User: Here is the target, an S24 family peptidase from Pseudomonadota: MASNSGKGGADYDGGRTTGFASPAGDAIEGPIDLGEVLDLRRPHRYPVRVLGDALRERGIHPGDILIADAAAPPADGRVCIAMVHGDVWVCQIAYKRGQWWLRPASGAREPLPVVAEDDIEVWAVVAALVRTEV

And here is the starting design, an 86-residue minibinder: RFVKVADNIEVAISAESDGDYYDVTMLIMHIVPDGPPWPDLATERVPKNDDGNADLYVKIKDPDGEEVLLLAKVNKDGASVEKVDN

The predicted pose of the binder on its target:
């Protein structure tokens, strides 16, 4: 029962990320705060852990953490997780000549045109990737 | 479609035949009472057995740190997923 209304918006209280103190508020080169860089305070962003290596040709490896944004609009070139006729796909979104396409992120399947009346829903757009083991 | 495989686990799955393999994708949602879901995205390229089907075991950790084993069974008509009891 995947529902956008229940994700990211309910009762997220992950607190403010604590990190190195930022210098006096007006410097853009202060200490890096990963919670701010990854924008994890947004109510519709959450980490997704990747298991398996079928997406390696897209640069996504096992152990990666994808930062998924369920409220971000689709955009050309972005990776998304989509529900296509009830099936979950990982896709790159493409816009060409007035037509939106979902390009599977793995395998040899042909890009799928997004037409009105299809049962296609972008579950979330991938906003960032975190790799802890390089 | 998400399918409930345990009280706190729902899974969306797809499988696509590609030669001697299936490309299997699972979005595994751990539902917690007081927070956002804790999803895992499993993507595997699984060789077909002699019958043209495939089985994929996926081991995950729930939010309490307990290991959970899922089994995806794949055939030409689709895929299903269940939690494996120990």
């Amino acid at each position: 029962m995947a529902s956008n209304s229940g994700k990211g918006g309910a009762d997220y209280d992950g607190g403010r990320t604590t990190g190195f103190a930022s210098p006096a508020g007006d410097a853009i080169e202060g200490p890096i705060d990963l919670g701010e860089v990854l924008d994890l305070r947004r109510p519709h962003r959450y980490p997704v852990r990747v298991l398996g290596d079928a997406l390696r040709e897209r640069g996504i490896h096992p152990g990666d953490i994808l930062i998924a944004d369920a409220a971000a609009p689709p955009a050309d070139g972005r990776v998304c997780i989509a529900m296509v006729h009830g099936d979950v796909w990982v896709c790159q979104i493409a816009y060409k000549r007035g037509q939106w396409w979902l390009r599977p992120a793995s395998g040899a399947r042909e890009p799928l045109p997004v037409v009105a009346e299809d049962d296609i829903e972008v579950w979330a757009v991938v906003a960032a990737l975190v790799r802890t083991e390089v | 479609r998400f399918v409930k495989v345990a009280d706190n686990i729902e899974v969306a799955i797809s499988a696509e035949s590609d030669g001697d393999y299936y490309d299997v994708t699972m979005l595994i949602m751990h539902i917690v009472p007081d927070g956002p879901p804790w999803p895992d995205l499993a993507t595997e390229r699984v060789p077909k057995n002699d019958d043209g089907n495939a089985d994929l075991y996926v081991k995950i950790k729930d939010p309490d740190g307990e290991e959970v084993l899922l089994l995806a069974k794949v055939n030409k008509d689709g895929a299903s997923v269940e939690k494996v009891d120990n």

Where do they meet?

Expert: The binder's fourth strand runs along target residues R49 to L55, pairing backbone to backbone. Its second and third strands lie against a largely hydrophobic patch that includes target M83, V88 and W123, with target R109 off to one side. All the structures and effects described here are computed, with each interface judged from a prediction and nothing measured. Each step is compared with the parent, the best design up to that point.

User: What does A42T do, in the binder's fourth strand?

Expert: Predicted affinity falls. Like alanine, threonine rests on target L51, and it adds a hydrogen bond to the backbone of target G52. Some packing is gained elsewhere, but binder T43 loses its backbone hydrogen bond with target L51, and binder E44 leaves target G52. The new bond may come at the cost of how the strand sits. A42 stays.

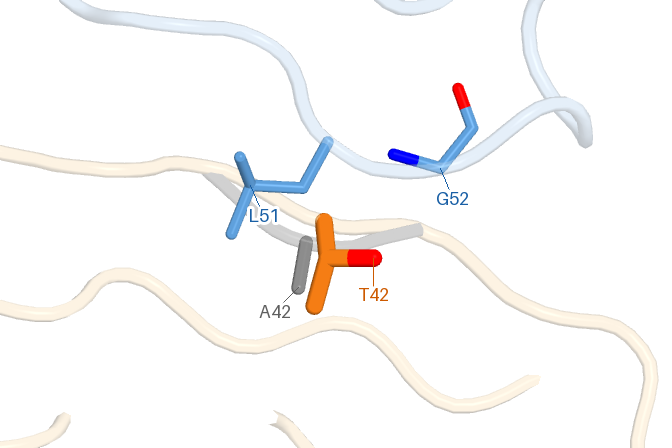
A42T beside target L51 and G52, with the old side chain in gray, the new one in orange and target residues in blue. These views use one predicted model apiece and draw its polar contacts as dashes; the description keeps to bonds found in a majority of the models.

User: And T43V, next door?

Expert: The modelled interface improves. Valine has nearly the shape of threonine, with a methyl in place of the hydroxyl. It keeps the packing on target L55 and the backbone hydrogen bonds with target L51 and A54. It gives up the bond with target D53 but now packs on A54 too. This nonpolar spot probably suits an all-carbon side chain better. T43V is carried forward into the new parent.

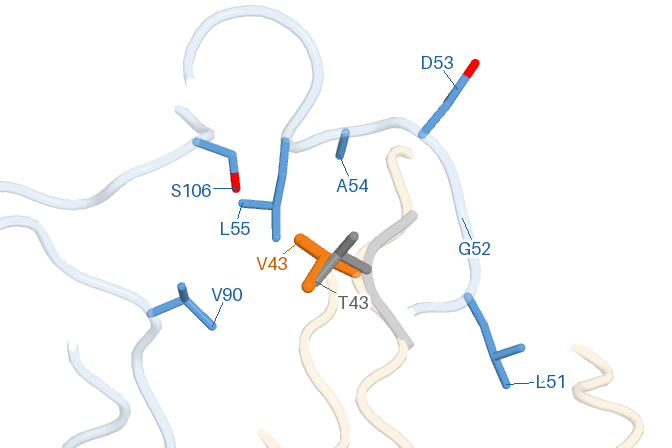
T43V among target L51, G52, D53, A54 and L55.

User: What about E44S, further along that strand?

Expert: Predicted binding is essentially unchanged. The glutamate lies against target G52, close to the like charge of target D53. Serine removes that charge but only grazes target G52 and A54, while binder V43 regains its backbone bond with D53. Either these effects cancel or each is small. The parent keeps E44.

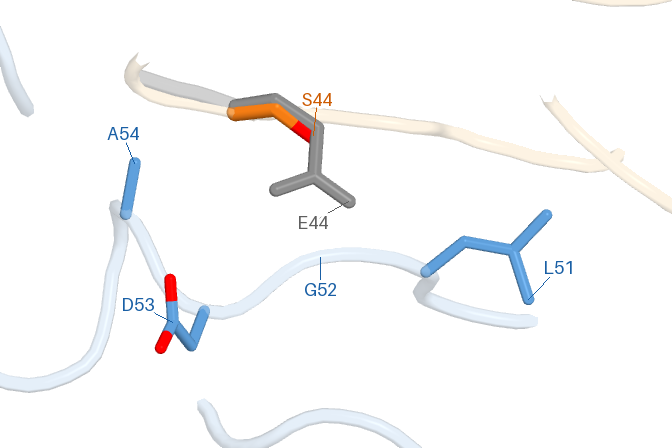
E44S near target L51, G52, D53 and A54.

User: How does L27V fare, in the third strand?

Expert: It is predicted to be very harmful. Leucine packs against target W123. The shorter valine still reaches W123 and also meets target V88, but binder A12 loses target M83 and binder M29 loses W123. Valine branches right next to the backbone, which may change how this whole face settles on the target. L27 is retained.

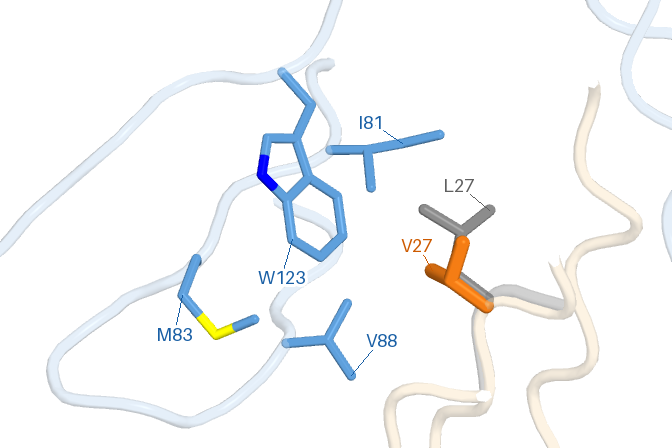
L27V facing target I81, M83, V88 and W123.

User: What happens with A42V?

Expert: It is predicted to be harmless, with no real gain, so the parent stands. Valine lies on target L51 as alanine does, though binder D40 slips off that leucine. Since valine resembles threonine in shape, the hydroxyl may explain the cost of A42T, although that step has a different parent.

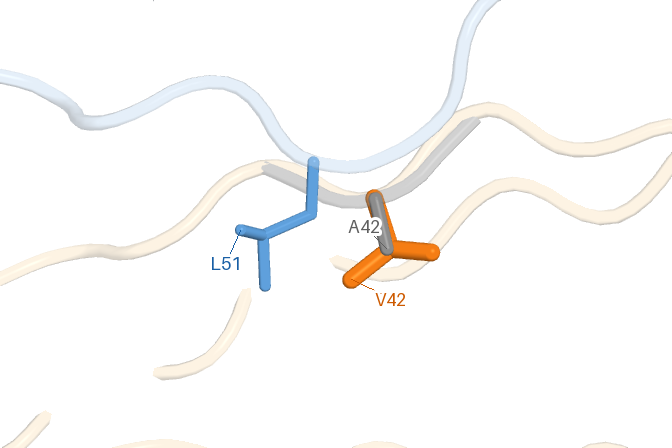
A42V next to target L51.

User: And E44D?

Expert: Predicted affinity holds about level. The shorter aspartate no longer packs on target G52, yet its negative charge is still near target D53. Binder V43 again recovers its backbone bond with D53. Keeping the charge and removing it give similar results, which suggests the repulsion matters little. The mutation is not kept.

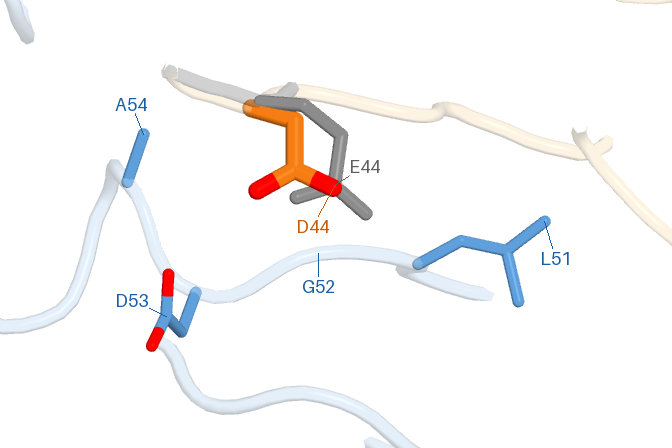
E44D near target L51, G52, D53 and A54.

User: What does R45K do?

Expert: The modelled interface is about as good as before. Arginine and lysine are both long and positive, and each only brushes target A54. This part of the fourth strand seems too peripheral for the swap to matter, and R45 stays.

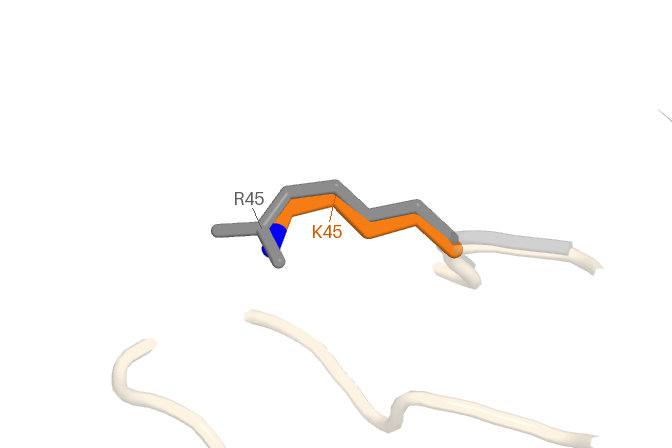
R45K, with no target residue close enough to be drawn.

User: How about L27I?

Expert: Predicted affinity falls sharply. Isoleucine packs on target I81 and V88 in place of W123. Binder F2 and A12 both lose target M83, and binder M29 loses W123. Isoleucine is the same size as leucine but branches at the first side-chain carbon, as valine does. Shape therefore looks like the problem in both mutations, and the parent keeps its leucine.

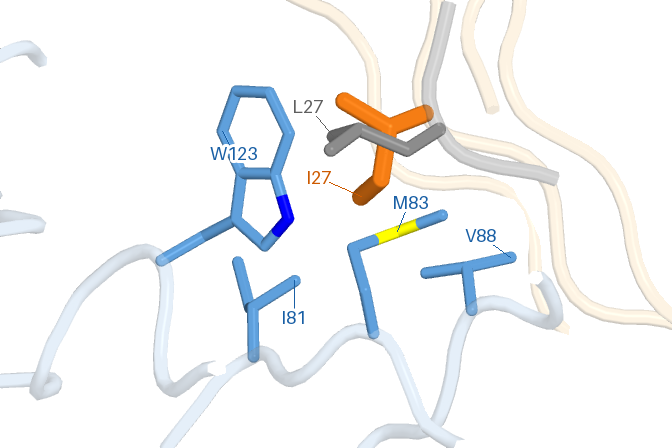
L27I facing target I81, M83, V88 and W123.

User: What comes of A42F?

Expert: Predicted binding barely moves. Even this large ring packs only on target L51. Binder V43 and E44 gain hydrogen bonds to the backbone of target D53, while E44 loses its packing on target G52. Position 42 appears to have room for bulk without rewarding it, so alanine remains.

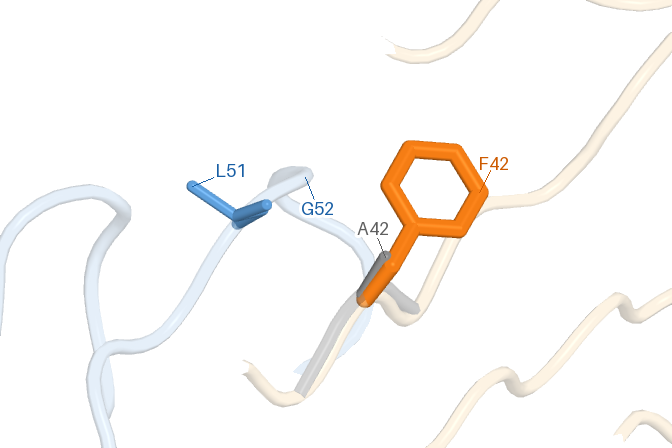
A42F beside target L51 and G52.

User: And A15Y, in the second strand?

Expert: This mutation is predicted to be neutral. Alanine is only just within reach of target R109, and tyrosine finds no lasting partner on the target. Side chains alternate sides along a strand, so this one probably points away from the surface that binder S14 and E16 engage. It is not carried forward.

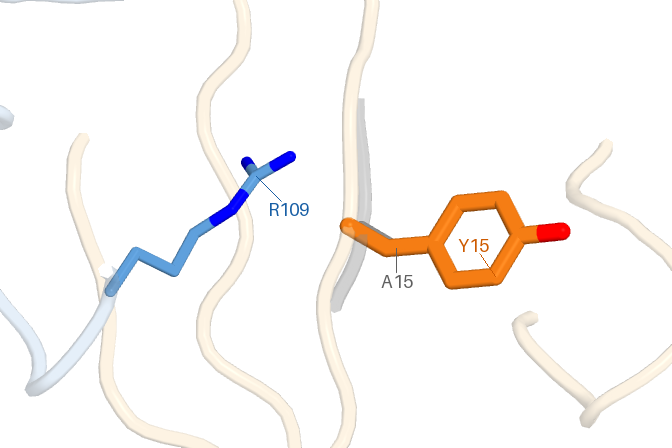
A15Y with target R109.

User: What about K61D, in the fifth strand?

Expert: Predicted affinity stays much the same. The backbone of K61 accepts a hydrogen bond from target R49, whereas D61 has no stable contact with the target. A negative charge might be expected to attract that arginine, but no salt bridge forms, and the lost bond seems dispensable. The parent is unchanged.

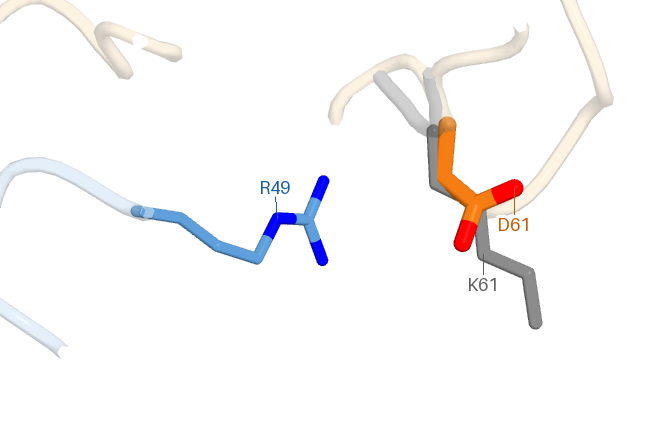
K61D with target R49.

User: What does L41A do, back in the fourth strand?

Expert: The modelled interface deteriorates severely. Leucine packs on target V90 while its backbone bonds with target R49 and L51. With alanine, the prediction cannot place the binder reliably, so there are no new contacts to describe. Alanine could make the same backbone bonds, which suggests that the leucine side chain anchors the strand in a hydrophobic pocket. L41 stays.

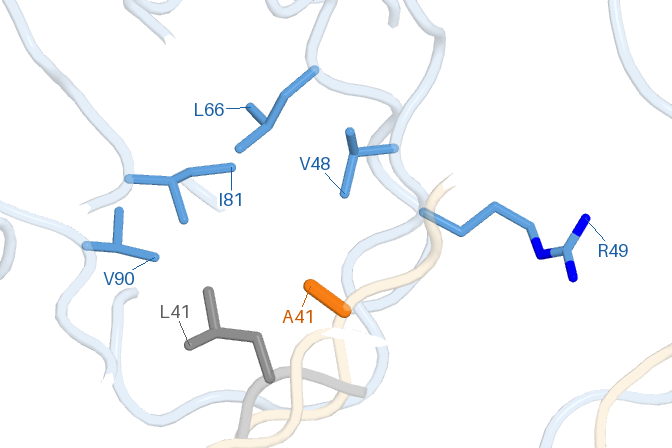
L41A among target V48, R49, L66, I81 and V90.

User: And M29Q, in the third strand?

Expert: Predicted binding is about the same. Methionine packs against target W123, while the more polar glutamine hardly reaches it. That contact appears to be worth little, so its loss alone is unlikely to explain the drops with L27V and L27I. The parent keeps M29.

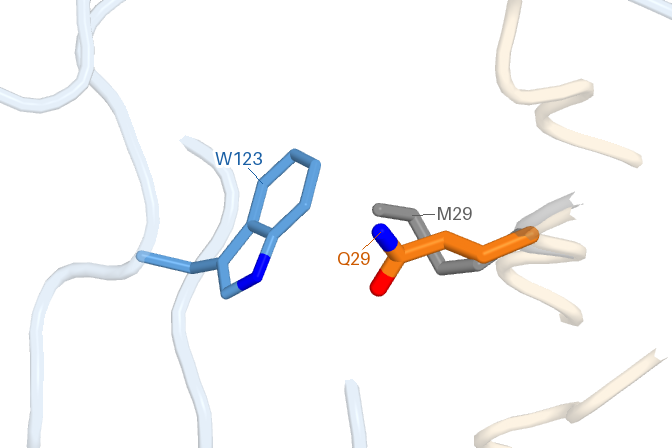
M29Q beside target W123.

User: How does M26A turn out?

Expert: It is predicted to be harmless. Methionine and alanine both make only glancing contact with target V88. Lying between binder T25 and L27, which face the target, this side chain probably points the other way. Trimming it brings no gain, so M26 remains.

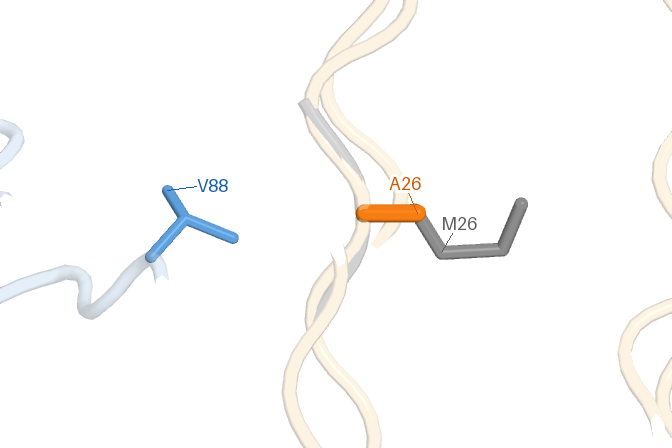
M26A near target V88.

User: What about I60L, in the fifth strand?

Expert: The modelled interface is no better or worse overall. Isoleucine skims target L51, and leucine packs against it. As at binder position 42, offering more hydrophobic surface to L51 seems to earn little. The mutation is left behind.

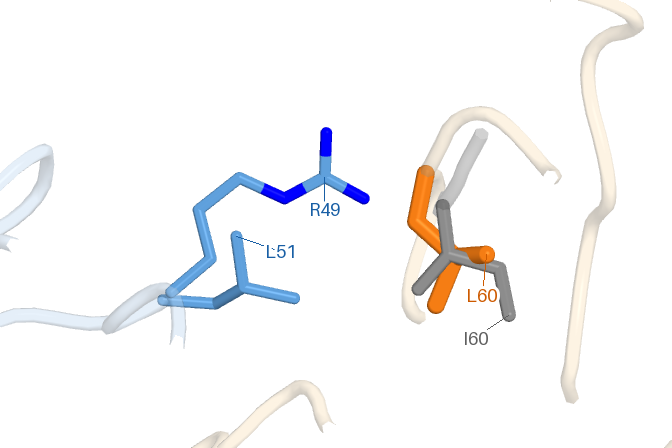
I60L near target R49 and L51.

User: What happens with S14I, in the second strand?

Expert: Predicted binding is greatly reduced. In the parent, serine sits against target D87 and V88 and hydrogen bonds to both the V88 backbone and target R109. Isoleucine keeps the packing but has no hydroxyl and loses both bonds, and binder A12 comes away from target M83. Added bulk and unsatisfied polar partners could each contribute, and this mutation cannot separate them. S14 is retained.

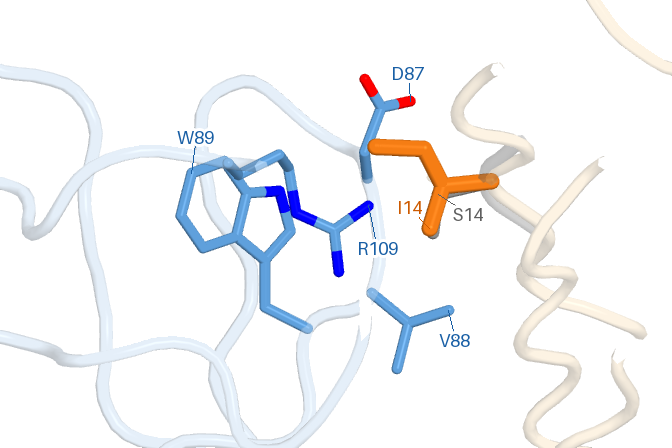
S14I among target D87, V88, W89 and R109.

User: And P39F, in the fourth strand?

Expert: Predicted affinity rises. In the parent, proline packs on target Y46 and V48 and shares a backbone hydrogen bond with target R49. Phenylalanine keeps these and reaches target W123. It also has the backbone NH that proline lacks, and the strand pairing extends to target P47.

Elsewhere, binder L27 gains packing on target V88, and binder L41 on target V48. Binder D23 leaves target G107, binder M29 leaves W123, and binder V43 loses its backbone bond with target L51. The ring and the new backbone bond plausibly outweigh those losses, though their shares are unknown. P39F is carried forward.

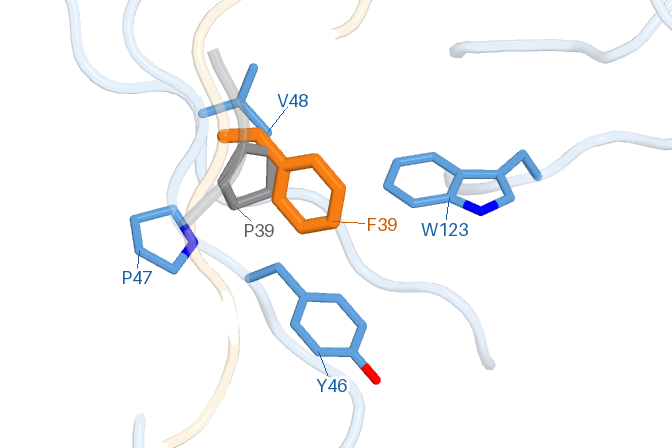
P39F against target Y46, P47, V48 and W123.

User: Which design is best overall?

Expert: The one with P39F+T43V. Its predicted binding is much improved over the start, and its interface is modelled with confidence. Here is its sequence: RFVKVADNIEVAISAESDGDYYDVTMLIMHIVPDGPPWFDLAVERVPKNDDGNADLYVKIKDPDGEEVLLLAKVNKDGASVEKVDN

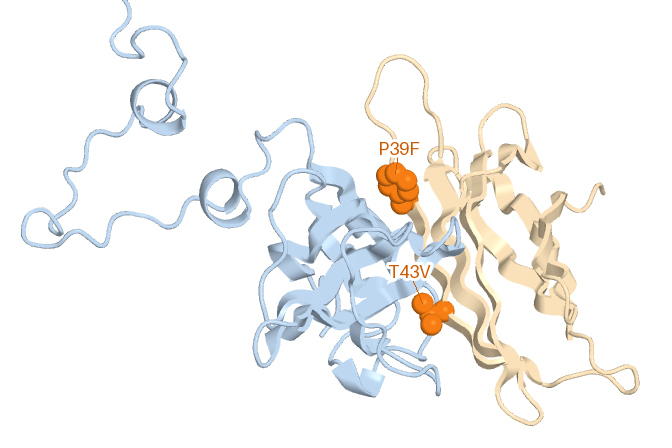
The final complex, with the target in pale blue, the binder in pale orange and the side chains changed by P39F+T43V as orange spheres.

User: So what does this target want from a binder?

Expert: The predictions favor a strand that pairs with the target backbone at P47, R49 and L51 and presents hydrophobic side chains at alternating positions. On the binder, that means phenylalanine at 39 against target Y46, V48 and W123, leucine at 41 against target V48 and V90, and valine at 43 against target A54 and L55.

On the neighboring strands, they favor leucine at binder position 27, against target I81, V88 and W123. They also favor a small serine at binder position 14, hydrogen bonded to the target's V88 backbone and R109. Binder D40 forms a salt bridge with target R49, but no step tests its worth.

The mutations tried at binder positions 15, 26, 29, 44, 45, 60 and 61 make little predicted difference, and position 42 accepts alanine, valine or phenylalanine. The predictions argue against shrinking binder L41 to alanine, putting valine or isoleucine at 27, replacing S14 with a bulky hydrophobic residue, and placing threonine at 42.